Researcher: The target is the phosphomevalonate dehydratase small subunit-like domain-containing protein from Clostridia: MPNRIIGKVVIDGDCQGELVVSQQAFSFFGGFDFETGKIVDPKSDVFGLCLKDKIFAYPRGKGSSSTAGVILEALRQGVAPKAVINIESEKILAVGSIVAQVAFGWKLPVISISKEDFDIISSGGYVKINNGCIEYSAG

The starting nanobody, numbered sequentially along its chain, is: EVQLVESGGGLVQAGGSLRLSCVASGITVEDALLAWYRQPPGNERDWVATIFEDFIFYADSVKGRFTVSRDNAKNTLYLQMNSLEPEDTATYYCWDFDNQIWGQGTLVTVSS

Modelled complex:
């Protein structure tokens, strides 16, 4: 009974994993610790969770200028999420993912989905991402 | 309606310089996530540089020799190439992230 969600591919890539879903705007700069892979924004509804080997969904970024550098270092240290799902994908995240891929061969898929589809998914669920198609199973 | 037009390529001797231009229409260069790529003859397309807002990233092979800049009044992206080497010979393309659009390219040939 998995739900199928058709997303807009922002950065291509296939993967699967357990979801961590935040209902709040999020910034990897200040909100994420690239040494541990944990969410460290104390105001976050997912504070303290580790994103390593997870797929991270949040509605939109906060416009932080340092997000690209944080994403690159998180990928280098092996603690970045496997993919990101947004309603509104931010370009500074895409910069980090593009540079990671073209300079180092590191993968960080980014998929944009509708608000309606975002409201279906929850933490502890599981997704398979294949060419922008998301198969979601509740946990 | 979105177009990217590269120009400024040509034949140059090793150690020389060229400035490439990418004139955009249908997008605003100031707000865009843009990149330069190059395709050496008979090879795959290689990333050269990416620019978005104040962030500029370069491939290791061109750091210190190439500089990306914009002229927002002319809606143009530039690639200043200095200390050119024969290995820099390629067709150079600009690329727009939002529309996934390439220009037609401009050929740079660096002779020994």
């Amino acid at each position: 009974m998995p739900n199928r969600i058709i997303g807009k591919v922002v950065i291509d890539g296939d993967c699967q994993g357990e979801l961590v879903v935040s209902q709040q705007a999020f910034s990897f700069f200040g909100g994420f610790d690239f040494e541990t892979g944990k969410i460290v924004d104390p105001k976050s509804d997912v504070f303290g969770l580790c994103l390593k080997d997870k797929i991270f969904a949040y509605p939109r970024g906060k416009g932080s200028s340092s997000t690209a550098g944080v994403i690159l270092e998180a990928l280098r240290q092996g603690v970045a999420p496997k993919a990101v799902i947004n309603i509104e994908s931010e370009k500074i995240l895409a910069v980090g993912s593009i540079v990671a891929q073209v300079a180092f061969g590191w993968k960080l898929p980014v998929i944009s989905i509708s608000k309606e589809d975002f409201d279906i998914i929850s933490s502890g669920g599981y997704v398979k991402i294949n060419n922008g198609c998301i198969e979601y199973s509740a946990g | 309606e979105v177009q990217l037009v590269e120009s400024g390529g040509g034949l140059v001797q090793a150690g020389g310089s060229l400035r490439l231009s990418c004139v955009a229409s249908g997008i605003t260069v100031e707000d865009a996530l843009l990149a330069w790529y190059r395709q050496p003859p008979g090879n795959e397309r290689d990333w050269v540089a990416t620019i978005f807002e104040d962030f500029i990233f370069y491939a290791d092979s061109v750091k210190g020799r190439f500089t990306v800049s914009r002229d927002n009044a002319k809606n143009t992206l530039y690639l200043q190439m200095n200390s050119l080497e024969p290995e820099d010979t390629a067709t150079y393309y600009c690329w727009d992230f939002d529309n996934q659009i390439w220009g037609q390219g401009t050929l740079v040939t660096v002779s020994s």

Modeller: Every outcome here is a judgement of the interface in a predicted structure, so structures and outcomes alike are computed rather than measured.

Researcher: What happens with W95→L, in the binder's CDR3?

Modeller: That mutant comes out behind the starting design in the prediction. The tryptophan rests against I98 on a target helix, and with leucine the nanobody has no reliable placement. The smaller side chain probably cannot fill the space of the broad indole ring.

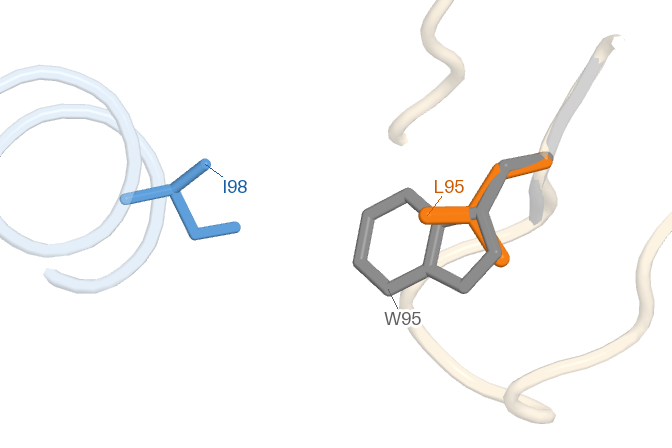
W95→L is overlaid on the earlier pose beside target I98, with the old side chain gray, the new one orange and the target blue. The close-ups each come from a single predicted structure, whose polar contacts are dashed; a bond that most other predictions lack is treated as absent in the text.

Researcher: How about F52→Y in CDR2?

Modeller: It comes out about level, so the starting design remains the running best. Tyrosine lies against target K91, I92 and V95, as phenylalanine does. The ring seems to do the work, with the hydroxyl tolerated but adding nothing evident.

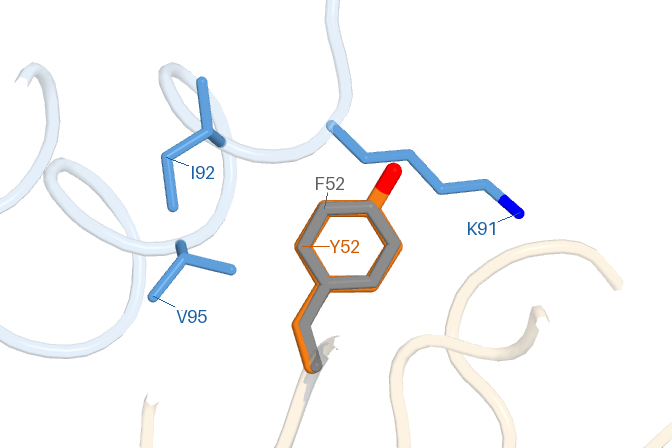
F52→Y is shown with target K91, I92 and V95.

Researcher: And D31→N in CDR1?

Modeller: The prediction is again about even, and D31 stays. The aspartate has a hydrogen bond to target K91 involving the backbone, whereas asparagine only grazes that lysine. Neither this bond nor the negative charge appears essential.

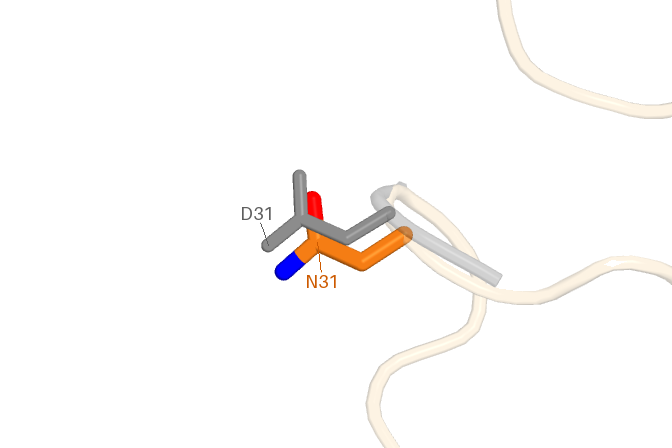
D31→N is shown with no target residue near enough to draw.

Researcher: What does F52→D do?

Modeller: It puts the design behind in the prediction. The ring that covers target K91, I92 and V95 is gone, and the binding arrangement becomes uncertain. A short, charged side chain is costly to bury and probably suits this largely greasy patch poorly.

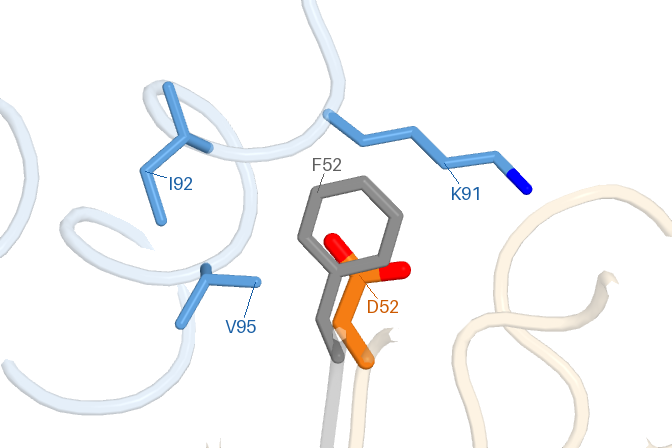
F52→D appears beside target K91, I92 and V95.

Researcher: How does L33→Y fare, in CDR1?

Modeller: This mutant comes out behind the running best. Leucine nestles against V95 and I98 on the target helix, while the tyrosine version cannot be placed with confidence. I infer that the site has too little room for an aromatic ring.

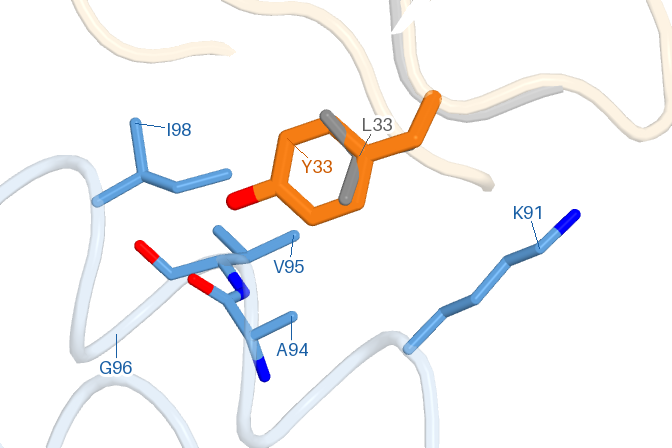
L33→Y is laid onto the earlier pose near target K91, A94, V95, G96 and I98.

Researcher: What about its neighbour in the loop, with A32→V?

Modeller: In the prediction, it comes out behind. Alanine only brushes target K91, yet valine leaves the complex without a dependable pose. So slight a contact does not explain the result, though a branched side chain might disturb the loop's shape.

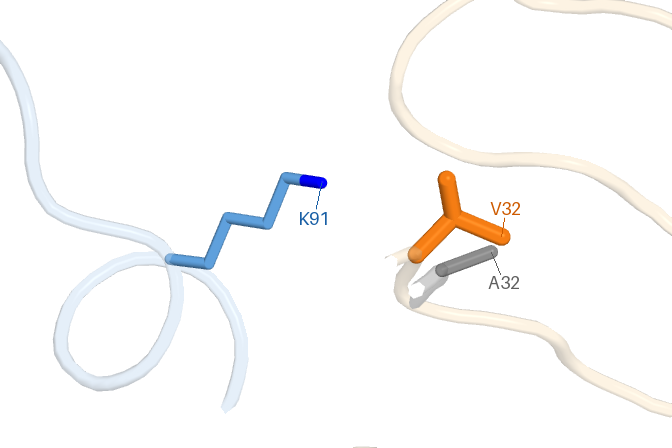
A32→V is superimposed on the earlier pose beside target K91.

Researcher: Where does F52→K land?

Modeller: Behind the running best in the prediction. No convincing arrangement replaces the ring's contacts with target K91, I92 and V95. Lysine lacks the flat nonpolar face and would bring a positive charge near target K91, and either could hurt.

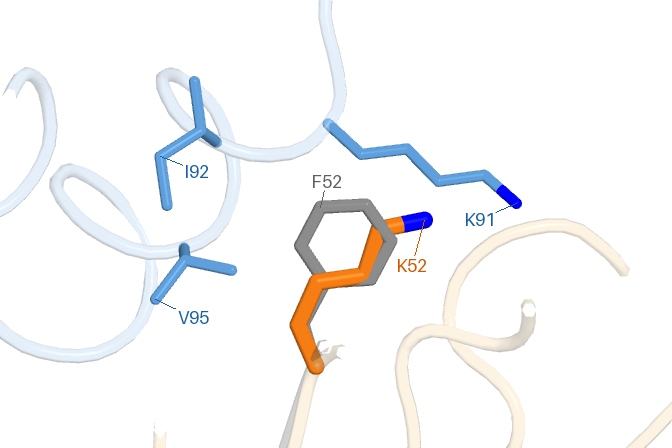
F52→K is set on the earlier pose with target K91, I92 and V95.

Researcher: Back in CDR3, what comes of W95→Y?

Modeller: Tyrosine comes out behind too. The modelled pose is unreliable, so I cannot say that the contact with target I98 survives. Taken with the leucine mutant, this suggests that tryptophan's size and shape matter beyond being hydrophobic or aromatic.

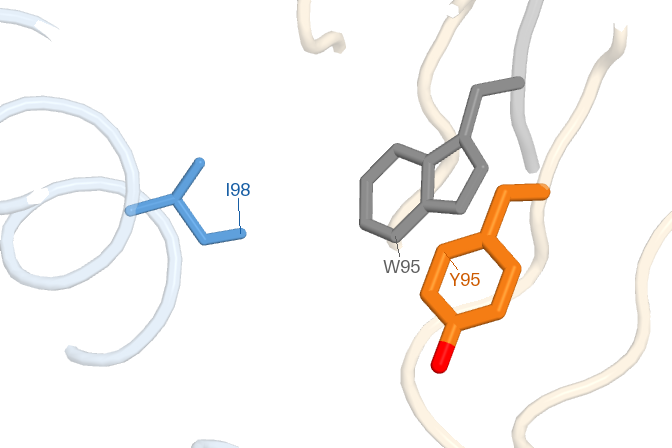
W95→Y is drawn next to target I98.

Researcher: And the mutation L33→W?

Modeller: The prediction places it behind. Leucine's fit against target V95 and I98 gives way to an ill-defined complex. Tryptophan is even bulkier than tyrosine, which supports the idea of limited space against this helix.

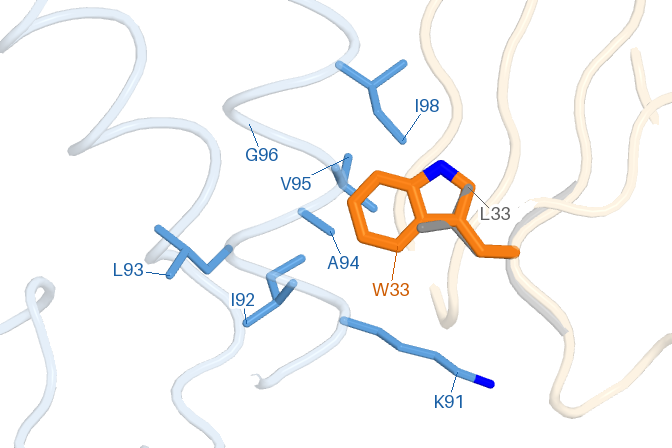
L33→W is overlaid on the earlier pose alongside target K91 through G96 and I98.

Researcher: What is the effect of T50→K in CDR2?

Modeller: It comes out behind in the prediction. Threonine makes only glancing contact with target I98, and the lysine mutant has no trustworthy placement. A long, charged chain would probably be crowded among target I98, V99 and V102, none of which can offset its charge.

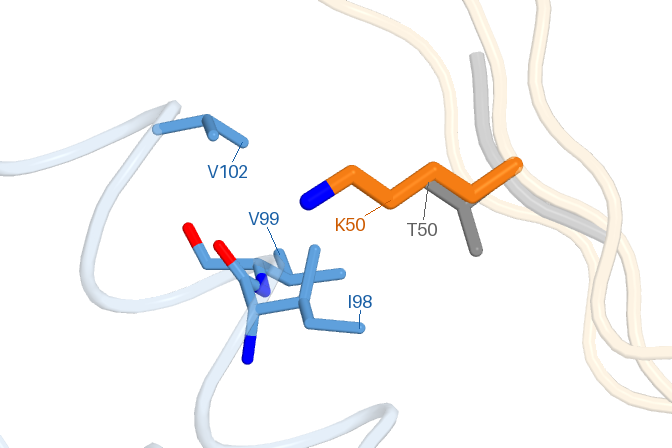
T50→K is laid onto the earlier pose near target I98, V99 and V102.

Researcher: Further along CDR2, how does F57→L do?

Modeller: Leucine comes out behind the running best. Phenylalanine leans on target V95 and V99, and without it the predicted pose is doubtful. Since leucine is also hydrophobic, the missing ingredient may be the ring's reach or flat surface.

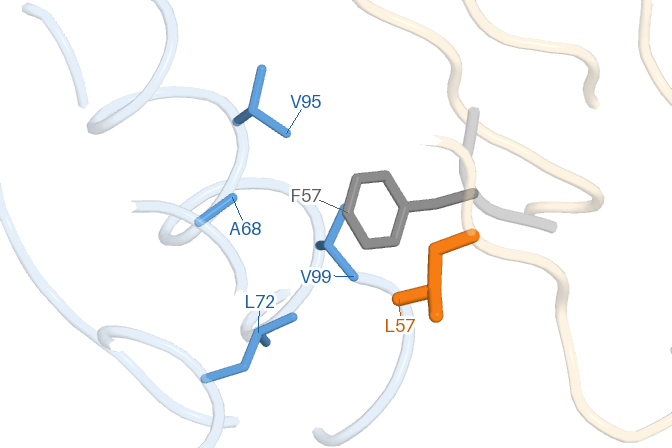
F57→L is shown among target A68, L72, V95 and V99.

Researcher: What about F52→I?

Modeller: That one also comes out behind, with no secure pose to preserve the contacts with target K91, I92 and V95. Of the replacements at binder position 52, only tyrosine keeps pace with phenylalanine. The patch appears to prefer an aromatic ring, even over another nonpolar group.

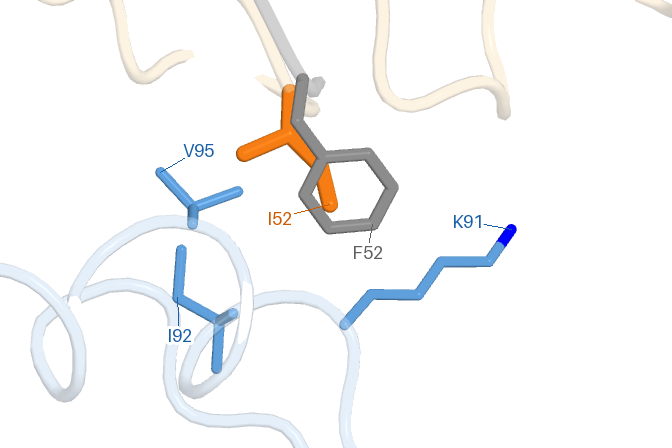
F52→I is pictured with target K91, I92 and V95.

Researcher: How does F97→I in CDR3 compare?

Modeller: It falls behind in the prediction. Phenylalanine spans target V10 and I11 on a strand and A94 and I98 on the helix, whereas the isoleucine mutant's position is unclear. A shorter, branched side chain probably bridges those elements less well.

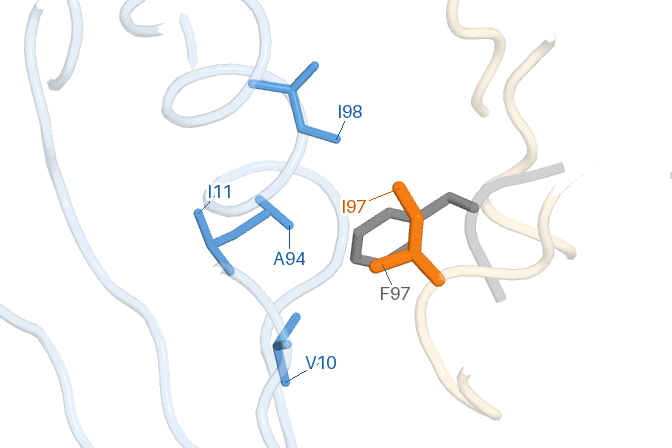
F97→I appears with target V10, I11, A94 and I98.

Researcher: And L33→K?

Modeller: Lysine comes out behind, leaving the starting design as the running best. Leucine's contacts with target V95 and I98 have no reliable counterpart in this mutant. Alongside tyrosine and tryptophan, the result suggests that the site needs something both compact and nonpolar.

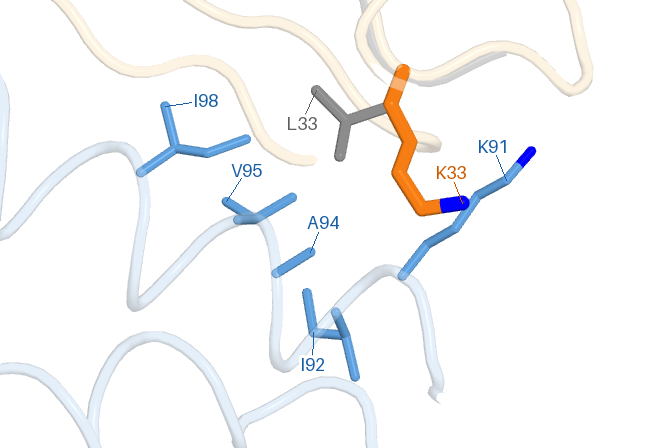
L33→K is superimposed on the earlier pose near target K91, I92, A94, V95 and I98.

Researcher: What happens with F57→Y?

Modeller: It comes out far ahead in the prediction and becomes the running best. Where phenylalanine meets target V95 and V99, tyrosine keeps V99 and reaches L72 and F104. Its binder neighbours adjust too: T50 now meets target V99, and F55 leaves target S65 while gaining A68 and V95.

Unlike leucine, tyrosine retains the ring and extends it with a polar tip, which may let CDR2 settle better across these helical surfaces. No hydrogen bond from Y57 to the target appears in this model, so the contacts only partly explain so large a gain.

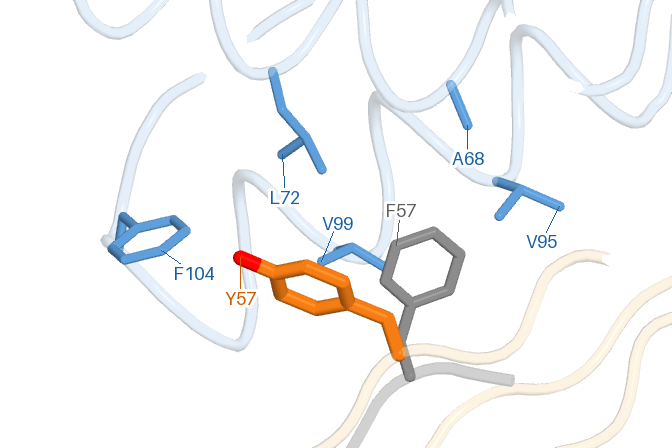
F57→Y is shown with target A68, L72, V95, V99 and F104.

Researcher: With Y57 carried forward, what does F55→V in CDR2 do?

Modeller: The prediction puts it far ahead of the running best, and valine is kept. In the preceding design, F55 lies against target A68, L72, V95 and V99. Valine instead touches target S65 and I92, the partners F55 has in the starting design. Binder Y57 gains contacts with target A68 and V95, plus a hydrogen bond to the backbone of target G69, while binder T50 loses its contact with target V99.

My reading is that the two rings compete for the same patch, and shrinking one lets the tyrosine seat itself. Valine appears only alongside Y57, so its effect alone is unknown.

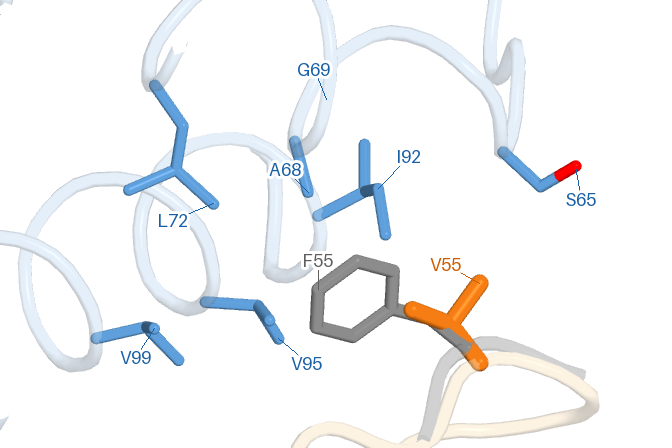
F55→V is drawn with target S65, A68, G69, L72, I92, V95 and V99.

Researcher: Which design is best overall?

Modeller: F55→V + F57→Y, which comes out far ahead of the start and has a confidently predicted interface: EVQLVESGGGLVQAGGSLRLSCVASGITVEDALLAWYRQPPGNERDWVATIFEDVIYYADSVKGRFTVSRDNAKNTLYLQMNSLEPEDTATYYCWDFDNQIWGQGTLVTVSS

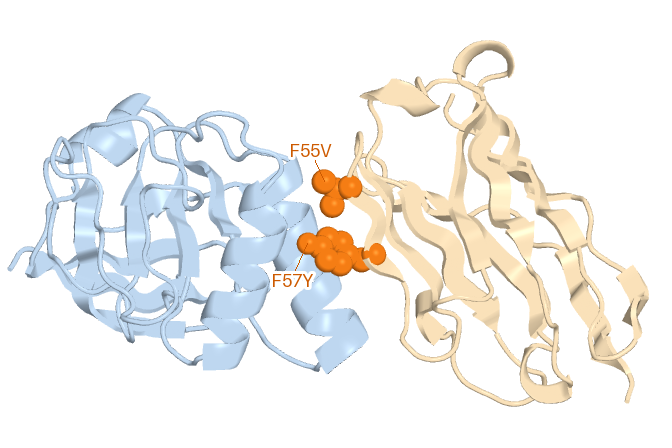
The whole final complex has the target in pale blue and the binder in pale orange, with the side chains from F55→V + F57→Y as orange spheres.

Researcher: What does this target want from a binder?

Modeller: The predictions favor a closely fitted hydrophobic cover over the target's helical surface from K91 to A103. On the binder, that means compact leucine at 33, phenylalanine or tyrosine at 52, tryptophan at 95, and phenylalanine at 97 reaching to the neighbouring strand. They particularly favor tyrosine at 57, whose ring covers nonpolar surface and whose hydroxyl can bond to the target backbone, paired with a small valine at 55.

Binder W47, in the framework, covers target V99, V102 and A103, and binder D98 forms a salt bridge with target K91, though no mutant tests either. The predictions disfavor charge at binder positions 33, 50 and 52, extra bulk at 32 and 33, smaller replacements for W95, and aliphatic side chains in place of the rings at 52, 57 and 97.